# Designing an antibody Fv against a Poaceae NB-ARC domain-containing protein

The target is an NB-ARC domain-containing protein from Poaceae, shown here as what may be a single domain: MERFTKEQEYALHFLVSLQQILFLNLSKLQSLPEGLQKHTNLKQLVVVSCPVVRSLPEDGLPKSLQELNVCHCGNAELKQQCEGLVGTIPKIILEL

The starting Fv, with VH and VL each numbered sequentially along its own chain: VH: QVQLVQSGGGVVQPGRSLKLSCLASGYTFTYFIMNWVKQRPGRGLEWIGRIRISVGRIHYNQDFKDRFTISRDKSKNTLYLQMNSLRPEDTAVYYCARQLNPHLKDWGQGTLVTVSS VL: DIQMTQSPSTLSASVGDRVTITCKASENINGNLSWYQQKPGKAPKLLIYGADDLQTGVPSRFSGSGSGTDFTLTISSLQPDDFATYYCGQFYERPFTFGQGTKVEVK

Folding the sequences together gives this model.
Amino acid sequence: MERFTKEQEYALHFLVSLQQILFLNLSKLQSLPEGLQKHTNLKQLVVVSCPVVRSLPEDGLPKSLQELNVCHCGNAELKQQCEGLVGTIPKIILEL
Amino acid sequence: QVQLVQSGGGVVQPGRSLKLSCLASGYTFTYFIMNWVKQRPGRGLEWIGRIRISVGRIHYNQDFKDRFTISRDKSKNTLYLQMNSLRPEDTAVYYCARQLNPHLKDWGQGTLVTVSS
Amino acid sequence: DIQMTQSPSTLSASVGDRVTITCKASENINGNLSWYQQKPGKAPKLLIYGADDLQTGVPSRFSGSGSGTDFTLTISSLQPDDFATYYCGQFYERPFTFGQGTKVEVK
């Protein structure tokens, strides 16, 4: 999967009880879905081994988020964006 | 440290154009989203739009889309606001600001634009 | 568009007073609210993000609260440096919008 379609992003918004979203080993994924800031129950976002994800969602992450784990992604743009969130999200894990 | 240094303001007649600049330093310019914000004298803040510097994707407040254009020069670390067909109600201080998920954390000093007939 | 309504428009206070400013959003913004301080001739300065999270370097006398549509900025003991105009802003949904401001001035 390279991108989320508008229909897939829309469907994700109906999963109101989600507390965790994991993107694992998605070698072709280029972008995270937009609208994550609307997921009021989301506690954990994990993006591991997704080497072509370049950035966080442009509209931001939900206030509820307790952990952001971005490991083995290798993108300097994504890393610097996450570094700017230190002190904003309680737990941030950045591993190359 | 992050710095946003603005320039390009001034006094212009209605119907004319002006291009504002915002020079960024202290961070990797291409890794962030930059915003423009308008503040009319004695009034509140009004969001104009934003640009993702790396790819050039722009989102506008529809109130500004017809006359204002956001652009950037990645090699000069500079954000621009092109303002066309200026009107007296465009008289304001214009700020550039760096977005940090999604809050506006770092602000330029502001540029005064005066449109007088 | 989400409308942000601040109250009061102007507030007279003395050093040492507890100051409360309110901001109401026209729809639920899930705590995606920021507070800014602005002094004459200066850019806005971020004080509070996420409704209640204090920006680094901001004195602890500032606090934010609220969720949904109703938000409050509180200054527990007003200092001379706090006479300024305060704005709320929502960054939940485009176009991003701000309250009209609250001027805190010397009584």

All structures and binding effects here come from computational prediction, not from experimental measurement.

## Trial 1

What happens when VH Tyr31Arg and VH Phe32Tyr in CDR-H1 are combined with VL Asn32Thr in CDR-L1?

Result: Predicted affinity falls sharply. In the starting design, VH Tyr31 rests against Ala76, Glu77 and Gln80 on a target helix, and its backbone hydrogen-bonds to Gln81. VH Phe32 lies against target Gln80 and Gln81, while VL Asn32 only grazes target Gln37 and Leu61. The variant cannot be placed reliably on the target, so its contacts are unknown and no single change can be blamed. The starting design remains the baseline.

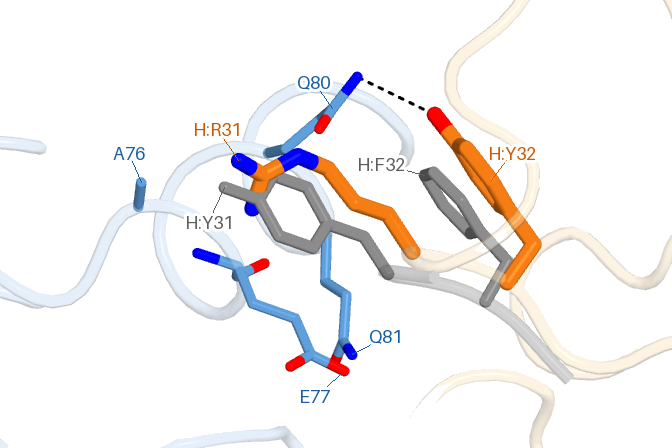
VH Tyr31Arg and VH Phe32Tyr are shown with target Ala76, Glu77, Gln80 and Gln81, with old side chains in gray, new ones in orange and target residues in blue. Only one of the repeated predictions is pictured each time, with dashes for its possible hydrogen bonds; the text counts only contacts that most of the models share.

## Trial 2

What does VH Tyr31Arg do by itself?

Result: The predicted effect is strongly negative. Again no dependable binding arrangement emerges, so this change alone is enough to cause a large setback. Arginine might seem a good partner for target Glu77, but a flexible, charged chain probably cannot replace the broad face that tyrosine lays against the helix. The change is dropped.

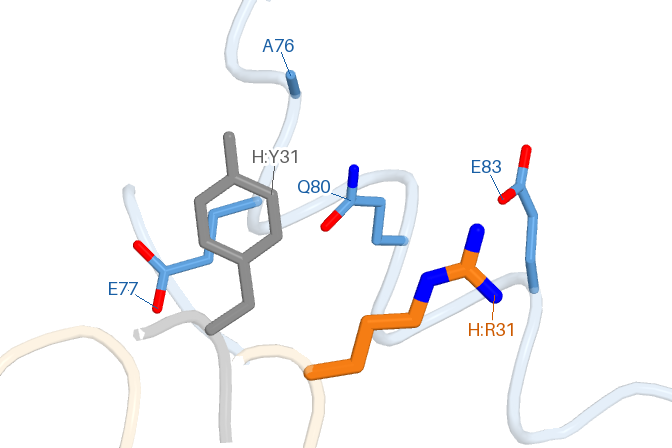
VH Tyr31Arg is shown with target Ala76, Glu77, Gln80 and Glu83.

## Trial 3

How does the design respond to VH Val55Ser in CDR-H2 together with VH Pro102Ala in CDR-H3?

Result: Predicted affinity stays about the same. VH position 55 has no lasting contact with the target as either valine or serine. Alanine at VH 102 gives up proline's contact with target Asp59, and VH Arg52 loses its hydrogen bond to target Ser55. Neither interaction seems essential in this setting. The baseline stands.

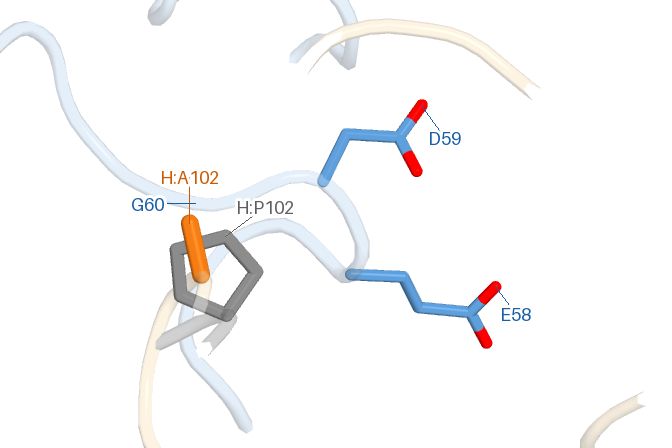
VH Pro102Ala is shown with target Glu58, Asp59 and Gly60.

## Trial 4

What is the effect of VL Tyr92His in CDR-L3?

Result: The predicted effect is neutral. Histidine keeps the backbone hydrogen bond to target Gln37 and still leans on Lys38, but no longer packs against Gln37. Meanwhile VL Asn30 and VL Asn32 gain hydrogen bonds to the target backbone at Lys38 and Gln37 respectively, and VH Pro102 meets target Gly60. These gains may offset the smaller ring. The baseline keeps tyrosine.

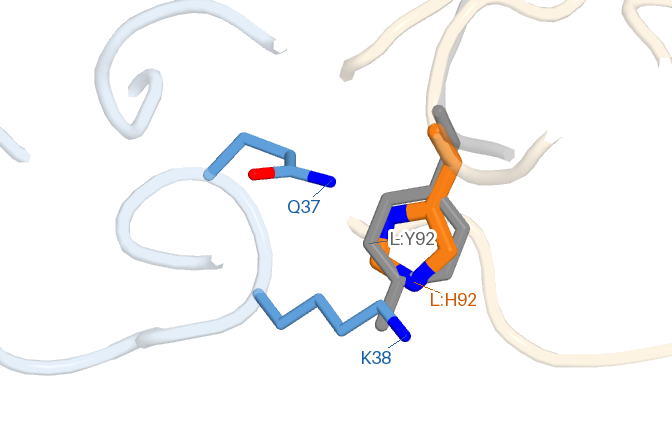
VL Tyr92His is shown with target Gln37 and Lys38.

## Trial 5

What follows from VH Ile33Trp in CDR-H1 with VL Gly50Leu and VL Asp53Asn in CDR-L2?

Result: Little change in affinity is expected. VH Trp33 sits against target Glu58 as isoleucine does. VL Leu50 retains the hydrogen bond to target Lys63, which uses the binder's backbone, but neutral VL Asn53 gives up the salt bridge to that lysine.

Elsewhere, VH Ser54 and VH His59 gain hydrogen bonds to target Glu77 and Glu58 respectively, while CDR-H1 loses some of its contacts with target Gln80 and Gln81. Gains and losses appear to balance, and none of the changes is kept.

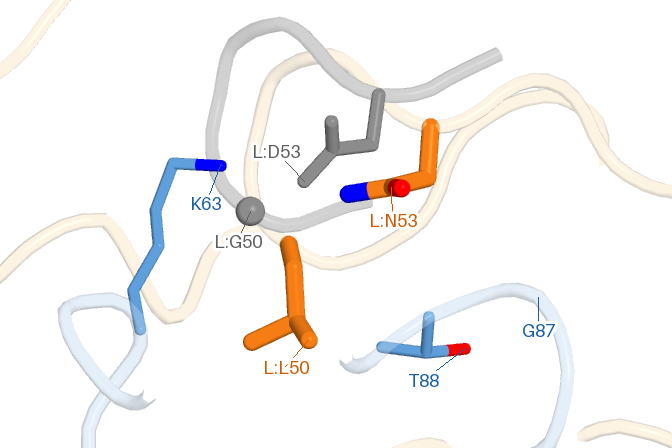
VL Gly50Leu and VL Asp53Asn are shown with target Lys63, Gly87 and Thr88.

## Trial 6

How does VH Ser54Gly in CDR-H2 affect the design?

Result: Predicted affinity is essentially unchanged. The serine only brushes target Glu77, and glycine makes no persistent contact, so there seems to be little to lose by removing this side chain. The baseline is retained.

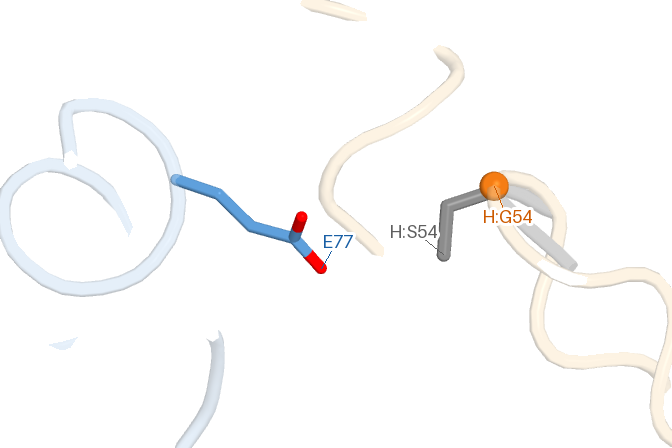
VH Ser54Gly is shown with target Glu77.

## Trial 7

What comes of the neighboring CDR-H3 changes VH Pro102Gln and VH His103Asp?

Result: The pair is expected to enhance affinity. Proline's packing against target Asp59 gives way to a hydrogen bond from glutamine to the backbone of target Leu61. Loops often leave backbone groups exposed, and glutamine has the reach and the polar amide to meet them.

VH position 103 has no stable target contact before or after. The new bond is a plausible source of the gain, although an indirect contribution from the aspartate cannot be excluded. Both changes enter the baseline.

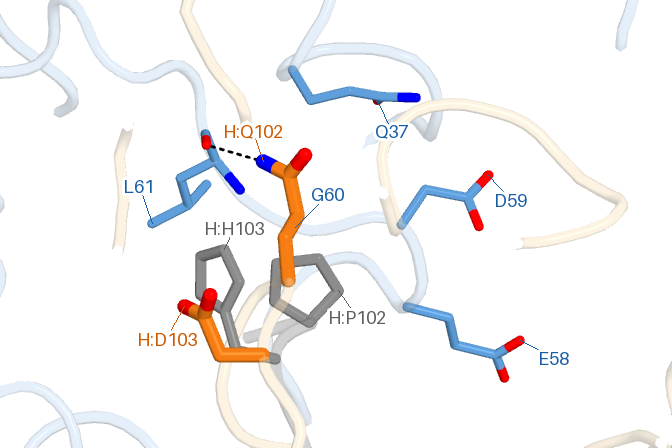
VH Pro102Gln and VH His103Asp are shown with target Gln37, Glu58, Asp59, Gly60 and Leu61.

## Trial 8

What does the framework change VL Tyr49Gln do?

Result: Predicted affinity rises. Tyrosine hydrogen-bonds to the backbone of target Gly87 and lies against Thr88. Glutamine keeps the packing with Thr88 and moves the hydrogen bond to that residue too. A slimmer, more flexible polar side chain may fit this target loop better than a rigid ring. Made alone, the change earns the credit and joins the baseline.

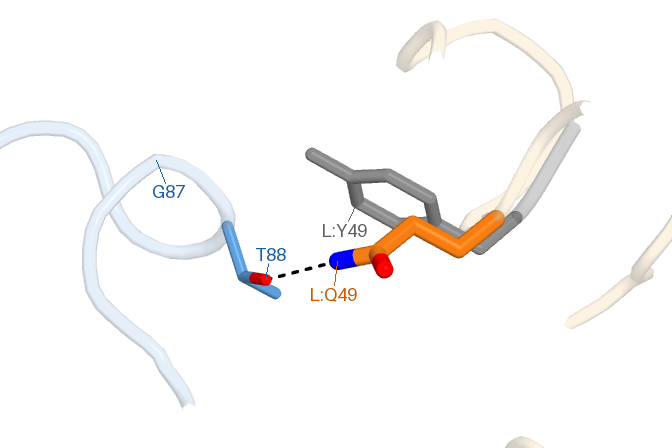
VL Tyr49Gln is shown with target Gly87 and Thr88.

## Trial 9

How does the design fare with VL Glu93Asp in CDR-L3?

Result: No clear shift in affinity is predicted. In the current baseline the glutamate makes only marginal contact with target Lys38, whereas the shorter aspartate forms a salt bridge with it. A surface salt bridge can bring little net benefit, because both charges must shed some water to pair, and that may be the case here. The change is not adopted.

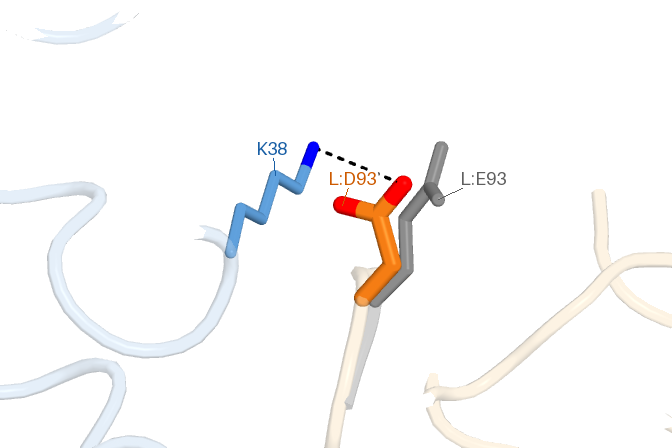
VL Glu93Asp is shown with target Lys38.

## Trial 10

What happens with VH Arg50Glu in CDR-H2 and VL Asp52Asn in CDR-L2?

Result: Together they are expected to reduce affinity greatly. VH Arg50 forms a salt bridge with target Asp59 and a hydrogen bond to the backbone of Glu58. Glutamate does neither and brings negative charge toward an acidic loop. VL Asn52 loses aspartate's salt bridge to target Lys63, and the neighboring bridge from VL Asp53 disappears too.

The hydrogen bonds from VH Gln102 to target Leu61 and from VL Tyr92 to target Gln37 are also lost. Poorer charge matching at both sites is the likely cause, though their shares cannot be separated. Both changes are discarded.

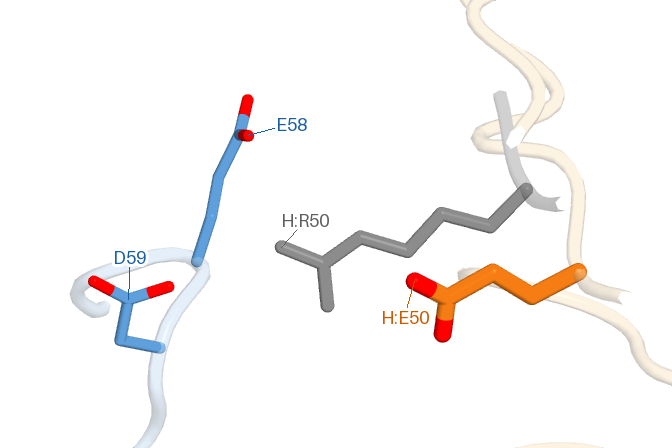
VH Arg50Glu is shown with target Glu58 and Asp59.

## Trial 11

What is the outcome of VH Ile33His in CDR-H1 with VH His59Asn in CDR-H2?

Result: Predicted affinity falls. VH His33 still rests against target Glu58, while VH Asn59 loses the faint contact that histidine has with the same residue. VH Gln102 gains a hydrogen bond to the backbone of target Asp59, but VL Tyr92 loses its backbone bond to target Gln37. These modest shifts do not clearly explain the decline. The baseline is unchanged.

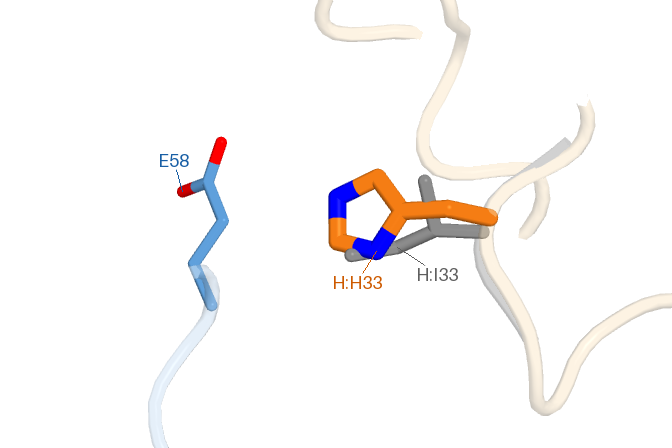
VH Ile33His is shown with target Glu58.

## Trial 12

What does VH Thr30His in CDR-H1 bring?

Result: The predicted effect is negligible. Threonine and histidine both merely skim target Glu77, so the position appears to lie at the rim of the interface, where a larger side chain is tolerated without adding anything. Threonine stays.

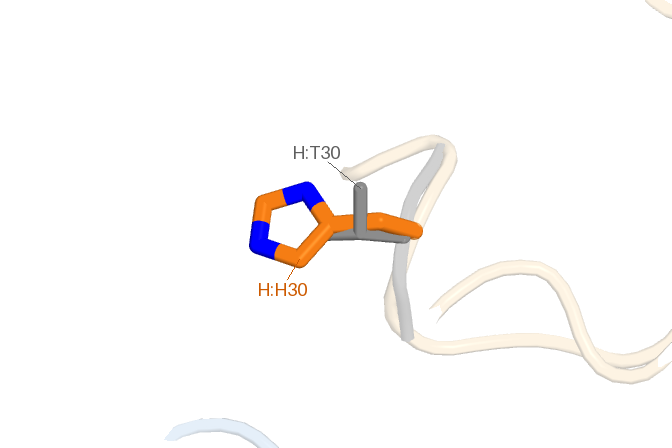
VH Thr30His is shown with no target residue near enough to be drawn.

## Trial 13

How do VH Ile33Asp and VL Glu93Tyr work out together?

Result: Predicted affinity falls steeply. Aspartate at VH 33 all but loses isoleucine's packing with target Glu58 and puts a like charge beside it. VL Tyr93 does settle against target Lys38, but cannot form a salt bridge.

VH Arg52 trades its salt bridge to target Glu77 for a hydrogen bond to the backbone of Leu56. VH Gln102 switches its bond from target Leu61 to Asp59, and VL Tyr92 loses its bond to target Gln37. Repulsion near Glu58 is a reasonable explanation, but the tyrosine may contribute too. Neither change is kept.

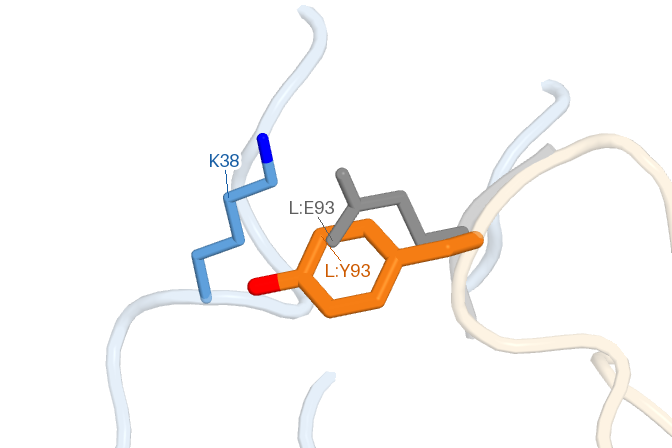
VL Glu93Tyr is shown with target Lys38.

## Trial 14

What results from combining VH Tyr31His, VL Asp52Glu and VL Tyr92Glu?

Result: The predicted effect is heavily negative. VH His31 preserves much of tyrosine's contact with the target helix and hydrogen-bonds to Gln80, although VH Thr28 loses its backbone bond to that residue. VL Glu52 keeps its charge yet no longer pairs with target Lys63, suggesting that side-chain length matters there. VL Glu92 gains a salt bridge to target Lys38 at the cost of the ring's packing and the backbone bond to Gln37.

The VL Asp53 bridge to target Lys63 and the VL Gln49 hydrogen bond to target Thr88 also vanish. The losses are too widespread to assign to one change, and the baseline holds.

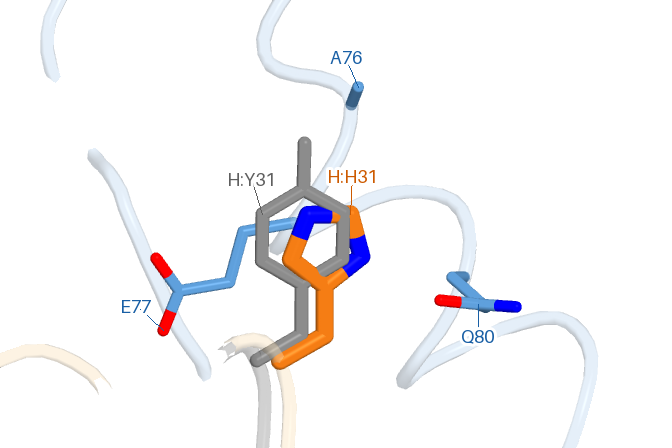
VH Tyr31His is shown with target Ala76, Glu77 and Gln80.

## Trial 15

What happens when VH Arg52Lys in CDR-H2 accompanies VL Asp53Asn and VL Glu93Asp?

Result: The combination is expected to enhance affinity. VH Lys52 keeps the hydrogen bond to target Ser55 and both the packing and the salt bridge with Glu58, but gives up the bridge to Glu77. VL Asn53 drops its bridge to target Lys63, which VL Asp52 still engages. VL Asp93 forms a salt bridge with target Lys38, and VH Gln102 now bonds to the target backbone at Asp59 as well as Leu61.

VL Glu93Asp is neutral alone in trial 9, and VL Asp53Asn belongs to a neutral set in trial 5. The gain may therefore come from the lysine or from the changes acting together. All three pass into the baseline.

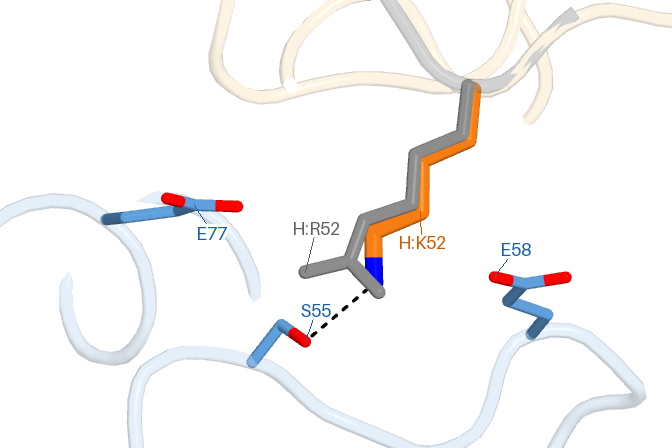
VH Arg52Lys is shown with target Ser55, Glu58 and Glu77.

## Trial 16

What is the effect of VH Ile33Val and VH Gln102Ala with the reversion VL Gln49Tyr?

Result: Predicted affinity falls markedly. VH Val33 still touches target Glu58, and VL Tyr49, like the glutamine in this baseline, lies against target Thr88. VH Ala102 contacts target Asp59 but cannot make glutamine's hydrogen bonds to the loop backbone.

VL Gly50 and VL Asp52 lose their hold on target Lys63, and new contacts to it from VH Asp103 and VL Asn32 apparently do not compensate. The decline fits the benefits seen in trials 7 and 8, though the valine may share responsibility. The changes are set aside.

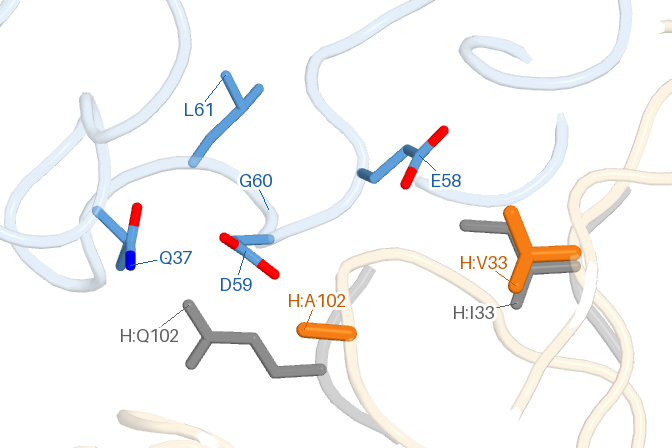
VH Gln102Ala and VH Ile33Val are shown with target Gln37, Glu58, Asp59, Gly60 and Leu61.

## The final design

The best design overall is the baseline from trial 15. It carries VH Arg52Lys, Pro102Gln and His103Asp, with VL Tyr49Gln, Asp53Asn and Glu93Asp. Its predicted affinity is far higher than that of the starting design, and its interface is modelled with confidence.

Final sequence: VH: QVQLVQSGGGVVQPGRSLKLSCLASGYTFTYFIMNWVKQRPGRGLEWIGRIKISVGRIHYNQDFKDRFTISRDKSKNTLYLQMNSLRPEDTAVYYCARQLNQDLKDWGQGTLVTVSS VL: DIQMTQSPSTLSASVGDRVTITCKASENINGNLSWYQQKPGKAPKLLIQGADNLQTGVPSRFSGSGSGTDFTLTISSLQPDDFATYYCGQFYDRPFTFGQGTKVEVK

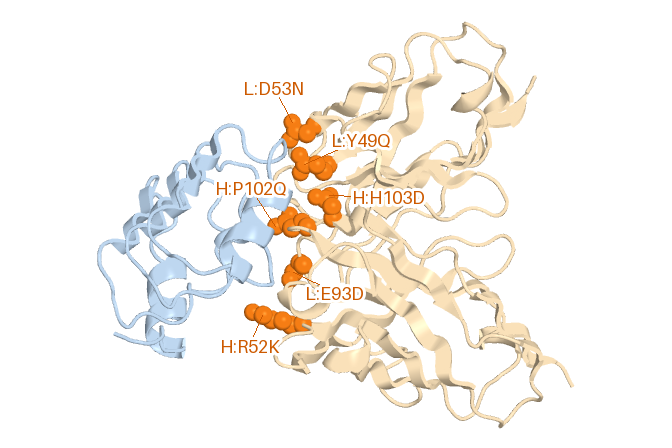
The whole final complex is shown with the target in pale blue, the binder in pale orange and the side chains that differ from the start as orange spheres.

## What this target wants from a binder

At the target's acidic Glu58 and Asp59, the predictions favor positive side chains, supplied by VH Arg50, Lys52 and Arg57 and by VL Arg94. They also favor a nonpolar neighbor at VH 33, where isoleucine serves and tryptophan appears tolerated. The backbone of the same target loop suits amide side chains, with VH Asn101 bonding to Leu61 and VH Gln102 to Asp59 and Leu61.

On the target helix spanning Ala76 to Gln81, the predictions favor keeping aromatic VH Tyr31, flanked by hydrogen bonding from VH Thr28 and packing from VH Phe32. On the light chain they favor glutamine at VL 49 beside target Thr88, aspartate at VL 52 for target Lys63, and a ring at VL 92 beside target Gln37 and Lys38. VL Asp93 pairs with Lys38 but brings no predicted gain alone. VH 30, 54 and 55 seem tolerant of the changes tried.

The clearest thing to avoid is arginine at VH 31. On evidence from combined changes, the predictions also disfavor acidic residues at VH 33 or 50, replacing VL Asp52 even with close relatives, glutamate at VL 92, and trimming VH Gln102 to alanine.